User: The target is an RNA-processing protein from a Euryarchaeota archaeon.

Target sequence: MLYARISTERIGVLIGPEGATKDRLQKATGTRISVDSASGEVTIDHAEAQDPVLALKARDIVQAMARGFSEDRAFRLLDEDAYFEVLDIKDFAHSKNRVAQIRARLIGTRGKTRRLIEELTGVEVSVWGHTVALIGGTFEMAIAREAVFMLLRGSEHKTVYRFLERKRADLKVYQMGF

Starting minibinder sequence: QEFSKRGASEEQMEEFDDLADSMVENYFNNDDDDDDALEDVQALLDFMSKYYGDDGIVTRSEFEAMLELLQQ

The predicted pose of the binder on its target:
Amino acid sequence: MLYARISTERIGVLIGPEGATKDRLQKATGTRISVDSASGEVTIDHAEAQDPVLALKARDIVQAMARGFSEDRAFRLLDEDAYFEVLDIKDFAHSKNRVAQIRARLIGTRGKTRRLIEELTGVEVSVWGHTVALIGGTFEMAIAREAVFMLLRGSEHKTVYRFLERKRADLKVYQMGF
Amino acid sequence: QEFSKRGASEEQMEEFDDLADSMVENYFNNDDDDDDALEDVQALLDFMSKYYGDDGIVTRSEFEAMLELLQQ
């Protein structure tokens, strides 16, 4: 039995229209998923799952939707080379005001910061509550994670963007298989 | 009843962007310990997580309520 938690606000994303999203996830992973609407506790029964890796991916997909990813982006985790990481902003801040400041930095003006990280690395980024979550391949994740750490530590946005631009050529070569 | 930033007018979206940027900047430049001001900024950040997030979907009621907050 695997467990995850999802806020009341995000339960609708997990369930989807007429339960379609939950049904899709159960079928894709061979799991049975129950959601307690009052507490937000998600239970993932994998007793009949043929592949234990898919059961762990089911939990990651639920967690990704809980942390602000759409169905389509969360389901990318079914891909063999897709990885999921969650960073807790509270590990870099000791006050509510500082957490709010870091949240604002990660979102950026007009939401531009996370969009630029996505555009330059291909790594999906979600800033939700006190977390920043990432979905992507191993090589791209290392670059995107460093950009996020720079922001968490207070680096200027232009320094972060310059770092990502310098890595753009490396990303292209890697993605082409050279 | 699905409403996204795609359903708001370009004028409303531009006004929201400008006011949201201003509120965040003013709060953190002011070094204010006011718990009510922090609550307002936290509410704005929660909304921005949806509005600028992957789904980009908020209700018209949510958008209008947040825009009203920013105009105070």

All structures and effects on binding here come from a prediction model, not from laboratory measurement.

What happens in the first round, with the binder's Asp21 to Leu, Leu38 to Val and Leu45 to Met?

Advisor: Predicted binding is far weaker, so the starting design remains the current lead. The original residues rest against the target: Asp21 on Thr109, Leu38 on Lys96, and Leu45 on Ala100, Arg103 and Ala104. The variant cannot be placed reliably, leaving the cause open.

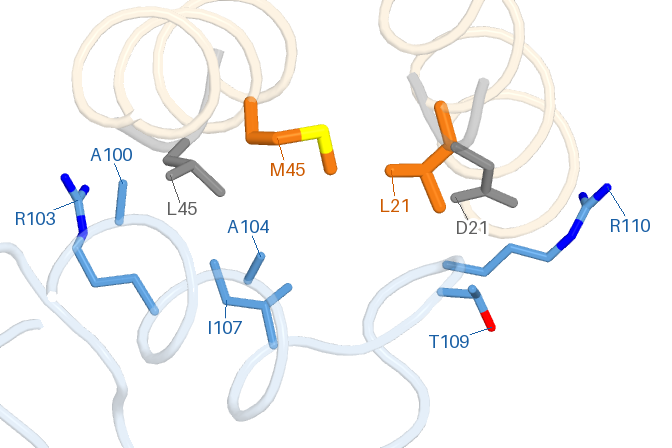
Leu45 to Met and Asp21 to Leu, overlaid on the earlier pose near target Ala100, Arg103, Ala104 and Thr109, with old side chains gray, new ones orange and target residues blue. The close-ups each come from a single predicted structure, whose polar contacts are dashed; some don't hold up in repeat predictions, and the text doesn't count them.

User: What about Leu45 to Ile and Asp46 to Trp, in the binder's second helix?

Advisor: Predicted affinity falls sharply, and no dependable complex emerges. Asp46 forms a salt bridge with the target's Arg103, which a neutral tryptophan cannot do. Isoleucine, branching nearer the backbone, may also fit less well than Leu45.

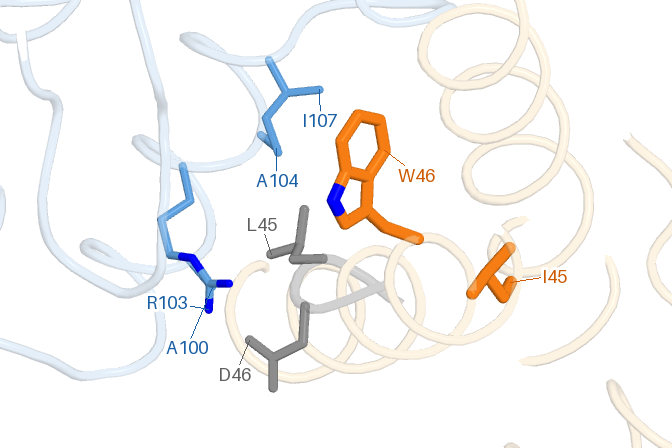
Leu45 to Ile and Asp46 to Trp, overlaid on the earlier pose by target Ala100, Arg103 and Ala104.

User: And Asp21 to Glu in the first helix, with Gln42 to Asn in the second?

Advisor: Predicted binding is stronger, and this becomes the current lead. Glu21 still touches the target's Thr109 and, one carbon longer, reaches a salt bridge with Arg110. Gln42 only grazes target Lys96 and Arg103, whereas the shorter Asn42 hydrogen-bonds to Arg103. Either gain could offset the salt bridge lost between binder Asp55 and target Arg10.

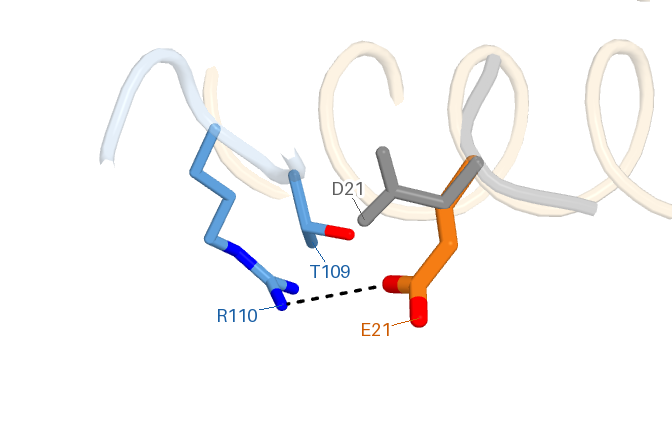
Asp21 to Glu beside target Thr109 and Arg110.

User: How do Phe28 to Ser, Leu45 to Glu and Asp46 to Tyr fare?

Advisor: The variant is far inferior by the score and has no trustworthy placement. In the current lead, Phe28 covers the target's Ala100 and Gln101, with Leu45 further along that helix. Shrinking one and charging the other probably spoils the hydrophobic contact, and tyrosine lacks Asp46's charge for target Arg103.

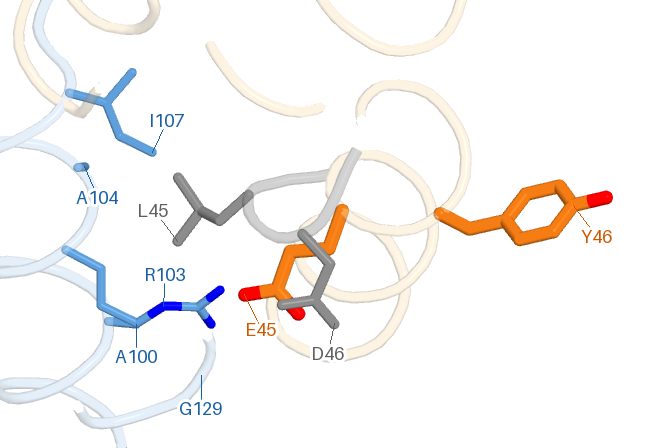
Leu45 to Glu and Asp46 to Tyr, overlaid on the earlier pose near target Ala100, Arg103 and Ala104.

User: What comes of Asp17 to Gln in the first helix and Asp55 to Tyr in a loop?

Advisor: This is expected to be a much weaker binder, and its position is uncertain. Asp17 forms a salt bridge with the target's Arg110, which glutamine cannot replace. Asp55 only brushes target Ser70, though a bulky ring there might also do harm.

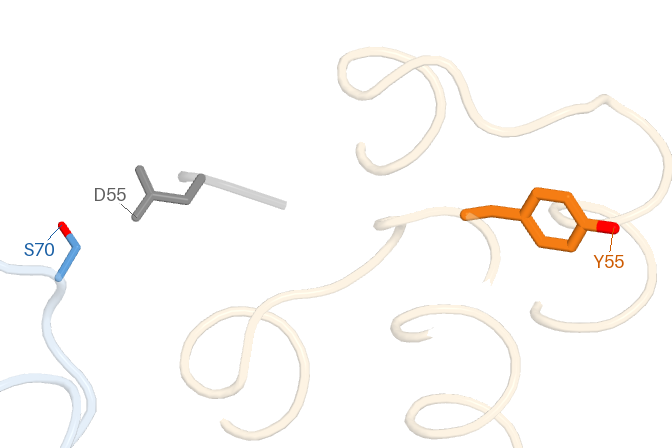
Asp55 to Tyr, overlaid on the earlier pose beside target Ser70.

User: Suppose the round combines Glu21 to Asp, Tyr52 to Phe and Asp55 to Ser.

Advisor: Predicted affinity falls. Asp21 keeps the target's Thr109 but loses the bridge to Arg110, a plausible cost. Like the tyrosine ending the second helix, Phe52 lies against target Arg110 and Gly111 and hydrogen-bonds through its backbone to Arg114. Ser55 makes only glancing contacts.

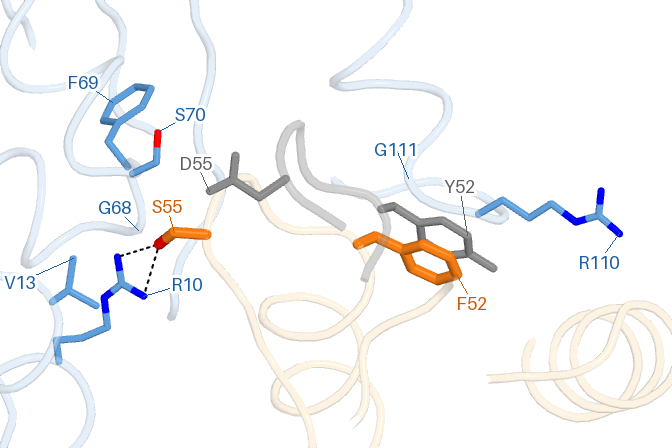
Tyr52 to Phe and Asp55 to Ser, with target Arg10, Ser70, Arg110 and Gly111.

User: What about Leu45 to Asp, with Gly53 to Asp in the loop after the second helix?

Advisor: The predicted effect is strongly negative, with no reliable pose. The target's Arg103 and Arg114 might seem to invite acids, but Leu45 also covers target Ala100 and Ala104, where burying a carboxylate is probably costly. Gly53, which skims Arg114, may supply useful flexibility.

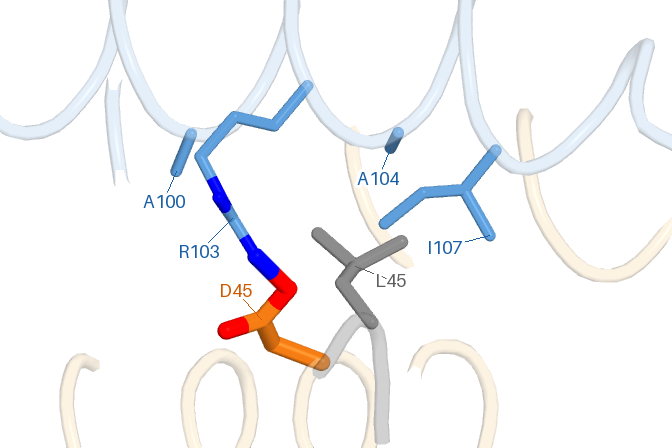
Leu45 to Asp among target Ala100, Arg103, Ala104 and Ile107.

User: And Asp17 to Glu with Tyr52 to Phe?

Advisor: Predicted binding is weaker. The contacts don't explain it: Glu17 keeps the bridge to the target's Arg110, and Phe52 keeps the tyrosine's partners. Both variants with Phe52 trail the current lead, hinting that the hydroxyl matters, but neither isolates it.

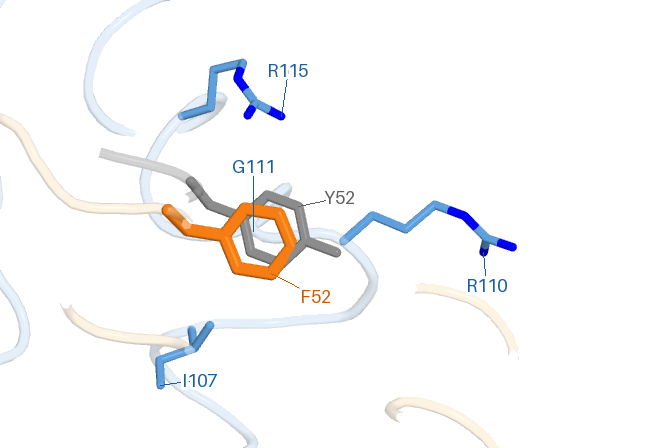
Tyr52 to Phe near target Ile107, Arg110 and Gly111.

User: How about Asp17 to Thr, Phe28 to Leu and Leu45 to Tyr?

Advisor: Predicted affinity falls steeply, and the model settles on no clear arrangement. Threonine has no charge for the target's Arg110, leucine offers less surface to Ala100 and Gln101, and tyrosine may be too large against Ala104. Any of these could contribute.

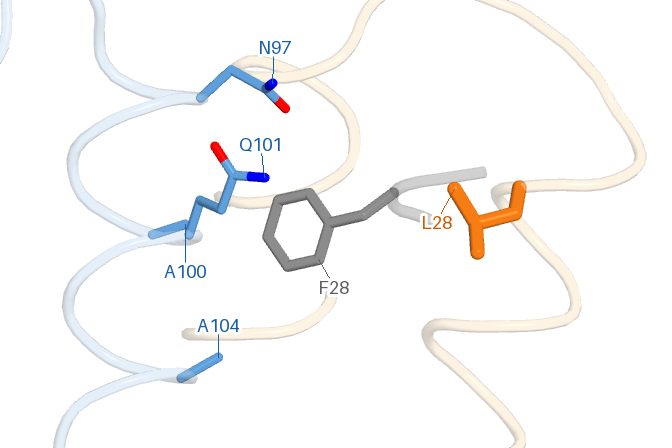
Phe28 to Leu, overlaid on the earlier pose near target Ala100 and Gln101.

User: What do Glu21 to Arg, Phe28 to Lys and Tyr52 to Asn do?

Advisor: They give a design far inferior by the score, without a credible pose. Arginine would likely repel the target's Arg110, which Glu21 attracts. Lysine brings further positive charge to a basic surface, and asparagine removes the ring covering target Arg110 and Gly111.

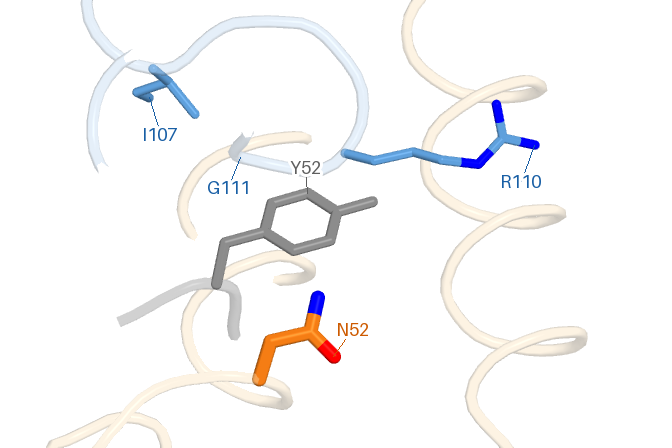
Tyr52 to Asn, overlaid on the earlier pose by target Ile107, Arg110 and Gly111.

User: And Glu15 to Leu in the first helix, with Ser61 to Glu in the third?

Advisor: Predicted binding is about the same, so the current lead stands. Neither position touches the target consistently, before or after, which probably explains the tolerance.

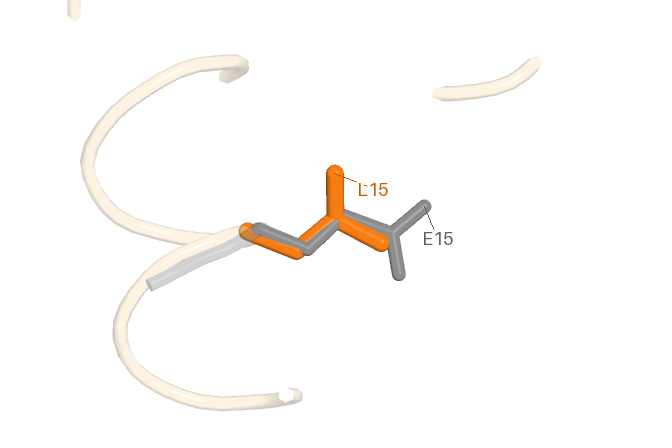
Glu15 to Leu, with no target residue near enough to draw.

User: What about Asp32 to Asn, Lys50 to Arg and Gly53 to Ala?

Advisor: The predicted effect is roughly neutral, and none is kept. Asn32, in a loop, gains only a faint contact with the target's Asn97. Arg50 leans on target Trp128 as the lysine does, and Ala53 skims Arg114 like the glycine, so glycine seems not to be essential there.

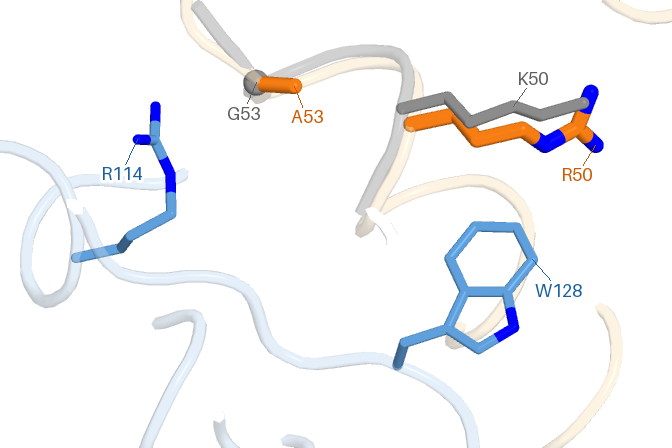
Lys50 to Arg and Gly53 to Ala beside target Trp128 and Arg114.

User: How does the second helix take Asp36 to Glu and Ser49 to Gln?

Advisor: Predicted affinity holds about level, leaving the current lead in place. Position 36 stays off the interface. Ser49 hydrogen-bonds to the backbone of the target's Val127; the longer Gln49 bonds instead to Arg103 and the Gly129 backbone, still touching Trp128. Binder Tyr52 and Gly53 gain hydrogen bonds while Asn42 loses its bond to Arg103, so the changes may cancel.

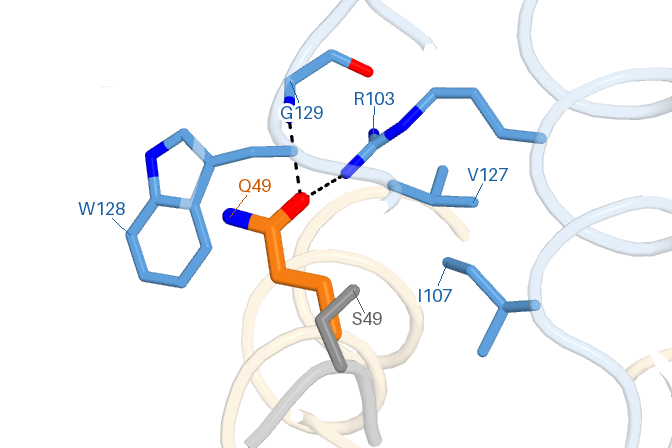
Ser49 to Gln among target Arg103, Val127, Trp128 and Gly129.

User: What happens with Phe28 to Met, Val41 to Ile and Ala43 to Ile?

Advisor: This is expected to be a stronger binder and takes over as the current lead. Phe28 contacts the target's Ala100 and Gln101, while Met28 lies along Gln101 and Arg105, perhaps because a flexible chain follows their long side chains better. In the second helix, Ile41 adds a light touch on target Ala100, and Ile43 makes no lasting contact. Both could help by firming up the binder, so the credit cannot be assigned.

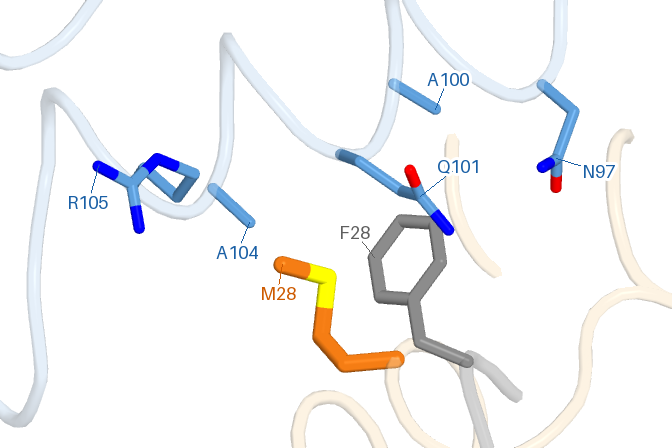
Phe28 to Met near target Ala100, Gln101 and Arg105.

User: And Asp18 to Phe with Leu45 to Ile?

Advisor: Predicted binding is much weaker. In the first helix, Phe18 gives up the aspartate's salt bridge with the target's Arg110 and finds no replacement. Ile45 keeps the leucine's three partners, but binder Ser49 loses its hydrogen bond to target Val127. New salt bridges from binder Glu21, Asp54 and Asp55 do not compensate, suggesting that the placement of charge or the fit at 45 matters more.

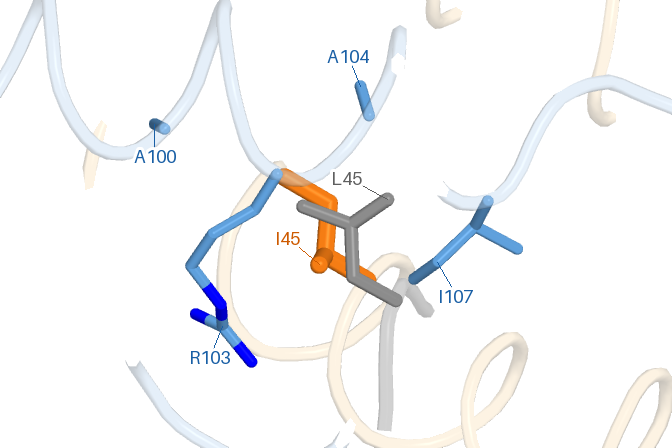
Leu45 to Ile against target Ala100, Arg103 and Ala104.

User: What about Met28 to Phe, Gly53 to Leu and Leu67 to Ile?

Advisor: The variant is inferior by the score. Phe28 returns to the target's Ala100 and Gln101 and gives up Arg105. Leu53 reaches target Gly68 and Trp128, but neighbouring binder Asp54 loses both hydrogen bonds to target Ser70, while gaining a bridge to Arg114. Position 67, in the third helix, stays clear of the target. The result fits a preference for Met28, though a disturbed loop could also explain it.

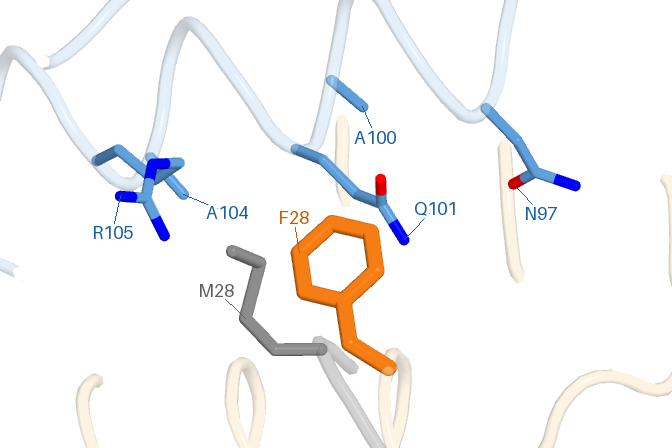
Met28 to Phe beside target Ala100, Gln101 and Arg105.

User: And Tyr27 to Ser with Leu38 to Trp?

Advisor: Predicted affinity falls a long way, and the variant has no convincing placement. Tyr27, in the first helix, hydrogen-bonds to the target's Asn97 and covers Ala100 and Gln101, probably beyond a serine's reach. Tryptophan may be too bulky where Leu38 meets target Lys96.

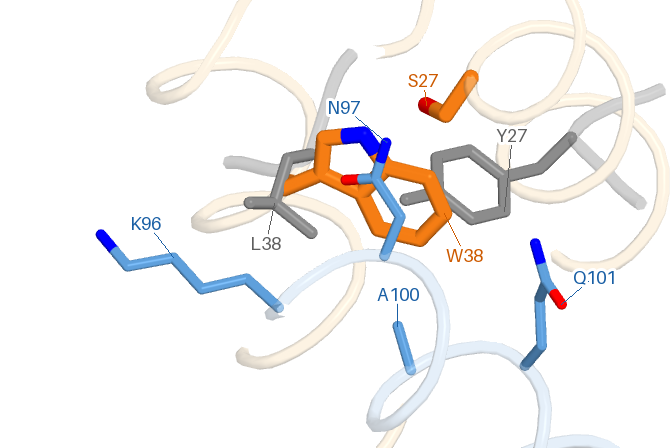
Leu38 to Trp and Tyr27 to Ser, overlaid on the earlier pose near target Lys96, Asn97, Ala100 and Gln101.

User: Which design is best overall, and what does this target want?

Advisor: The best carries Asp21 to Glu, Phe28 to Met, Val41 to Ile, Gln42 to Asn and Ala43 to Ile. Its predicted binding is stronger than the starting design's, with a confidently modelled interface.

Final sequence: QEFSKRGASEEQMEEFDDLAESMVENYMNNDDDDDDALEDINILLDFMSKYYGDDGIVTRSEFEAMLELLQQ

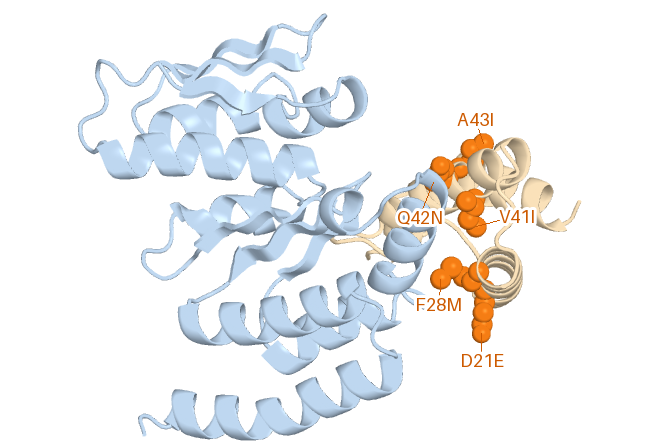
The whole final complex, with the target pale blue, the binder pale orange and side chains that differ from the start as orange spheres.

The predictions favor acids facing the target's arginines: binder Glu14, Asp17 and Asp18 at Arg110, Asp46 at Arg103, and Asp54 at Arg73. Binder Glu21 rests on target Thr109, though its bridge to Arg110 comes and goes.

They also favor well-fitted nonpolar surfaces along the target helix from Lys96 to Ile107, supplied by binder Tyr27, Met28, Leu38, Leu45 and Met48, with Tyr52's ring over target Arg110 and Gly111. Small polar binder residues add hydrogen bonds: Asn42 to target Arg103, Ser49 to Val127 and Asp54 to Ser70. Binder positions 49 and 50, beside target Trp128, tolerate glutamine and arginine respectively.

The predictions argue against neutralizing or reversing the acids near target Arg110 and Arg103, shrinking binder Tyr27 or Tyr52, or replacing Leu45, where every variant ranks far lower. Because substitutions always come in groups, these preferences remain inferences.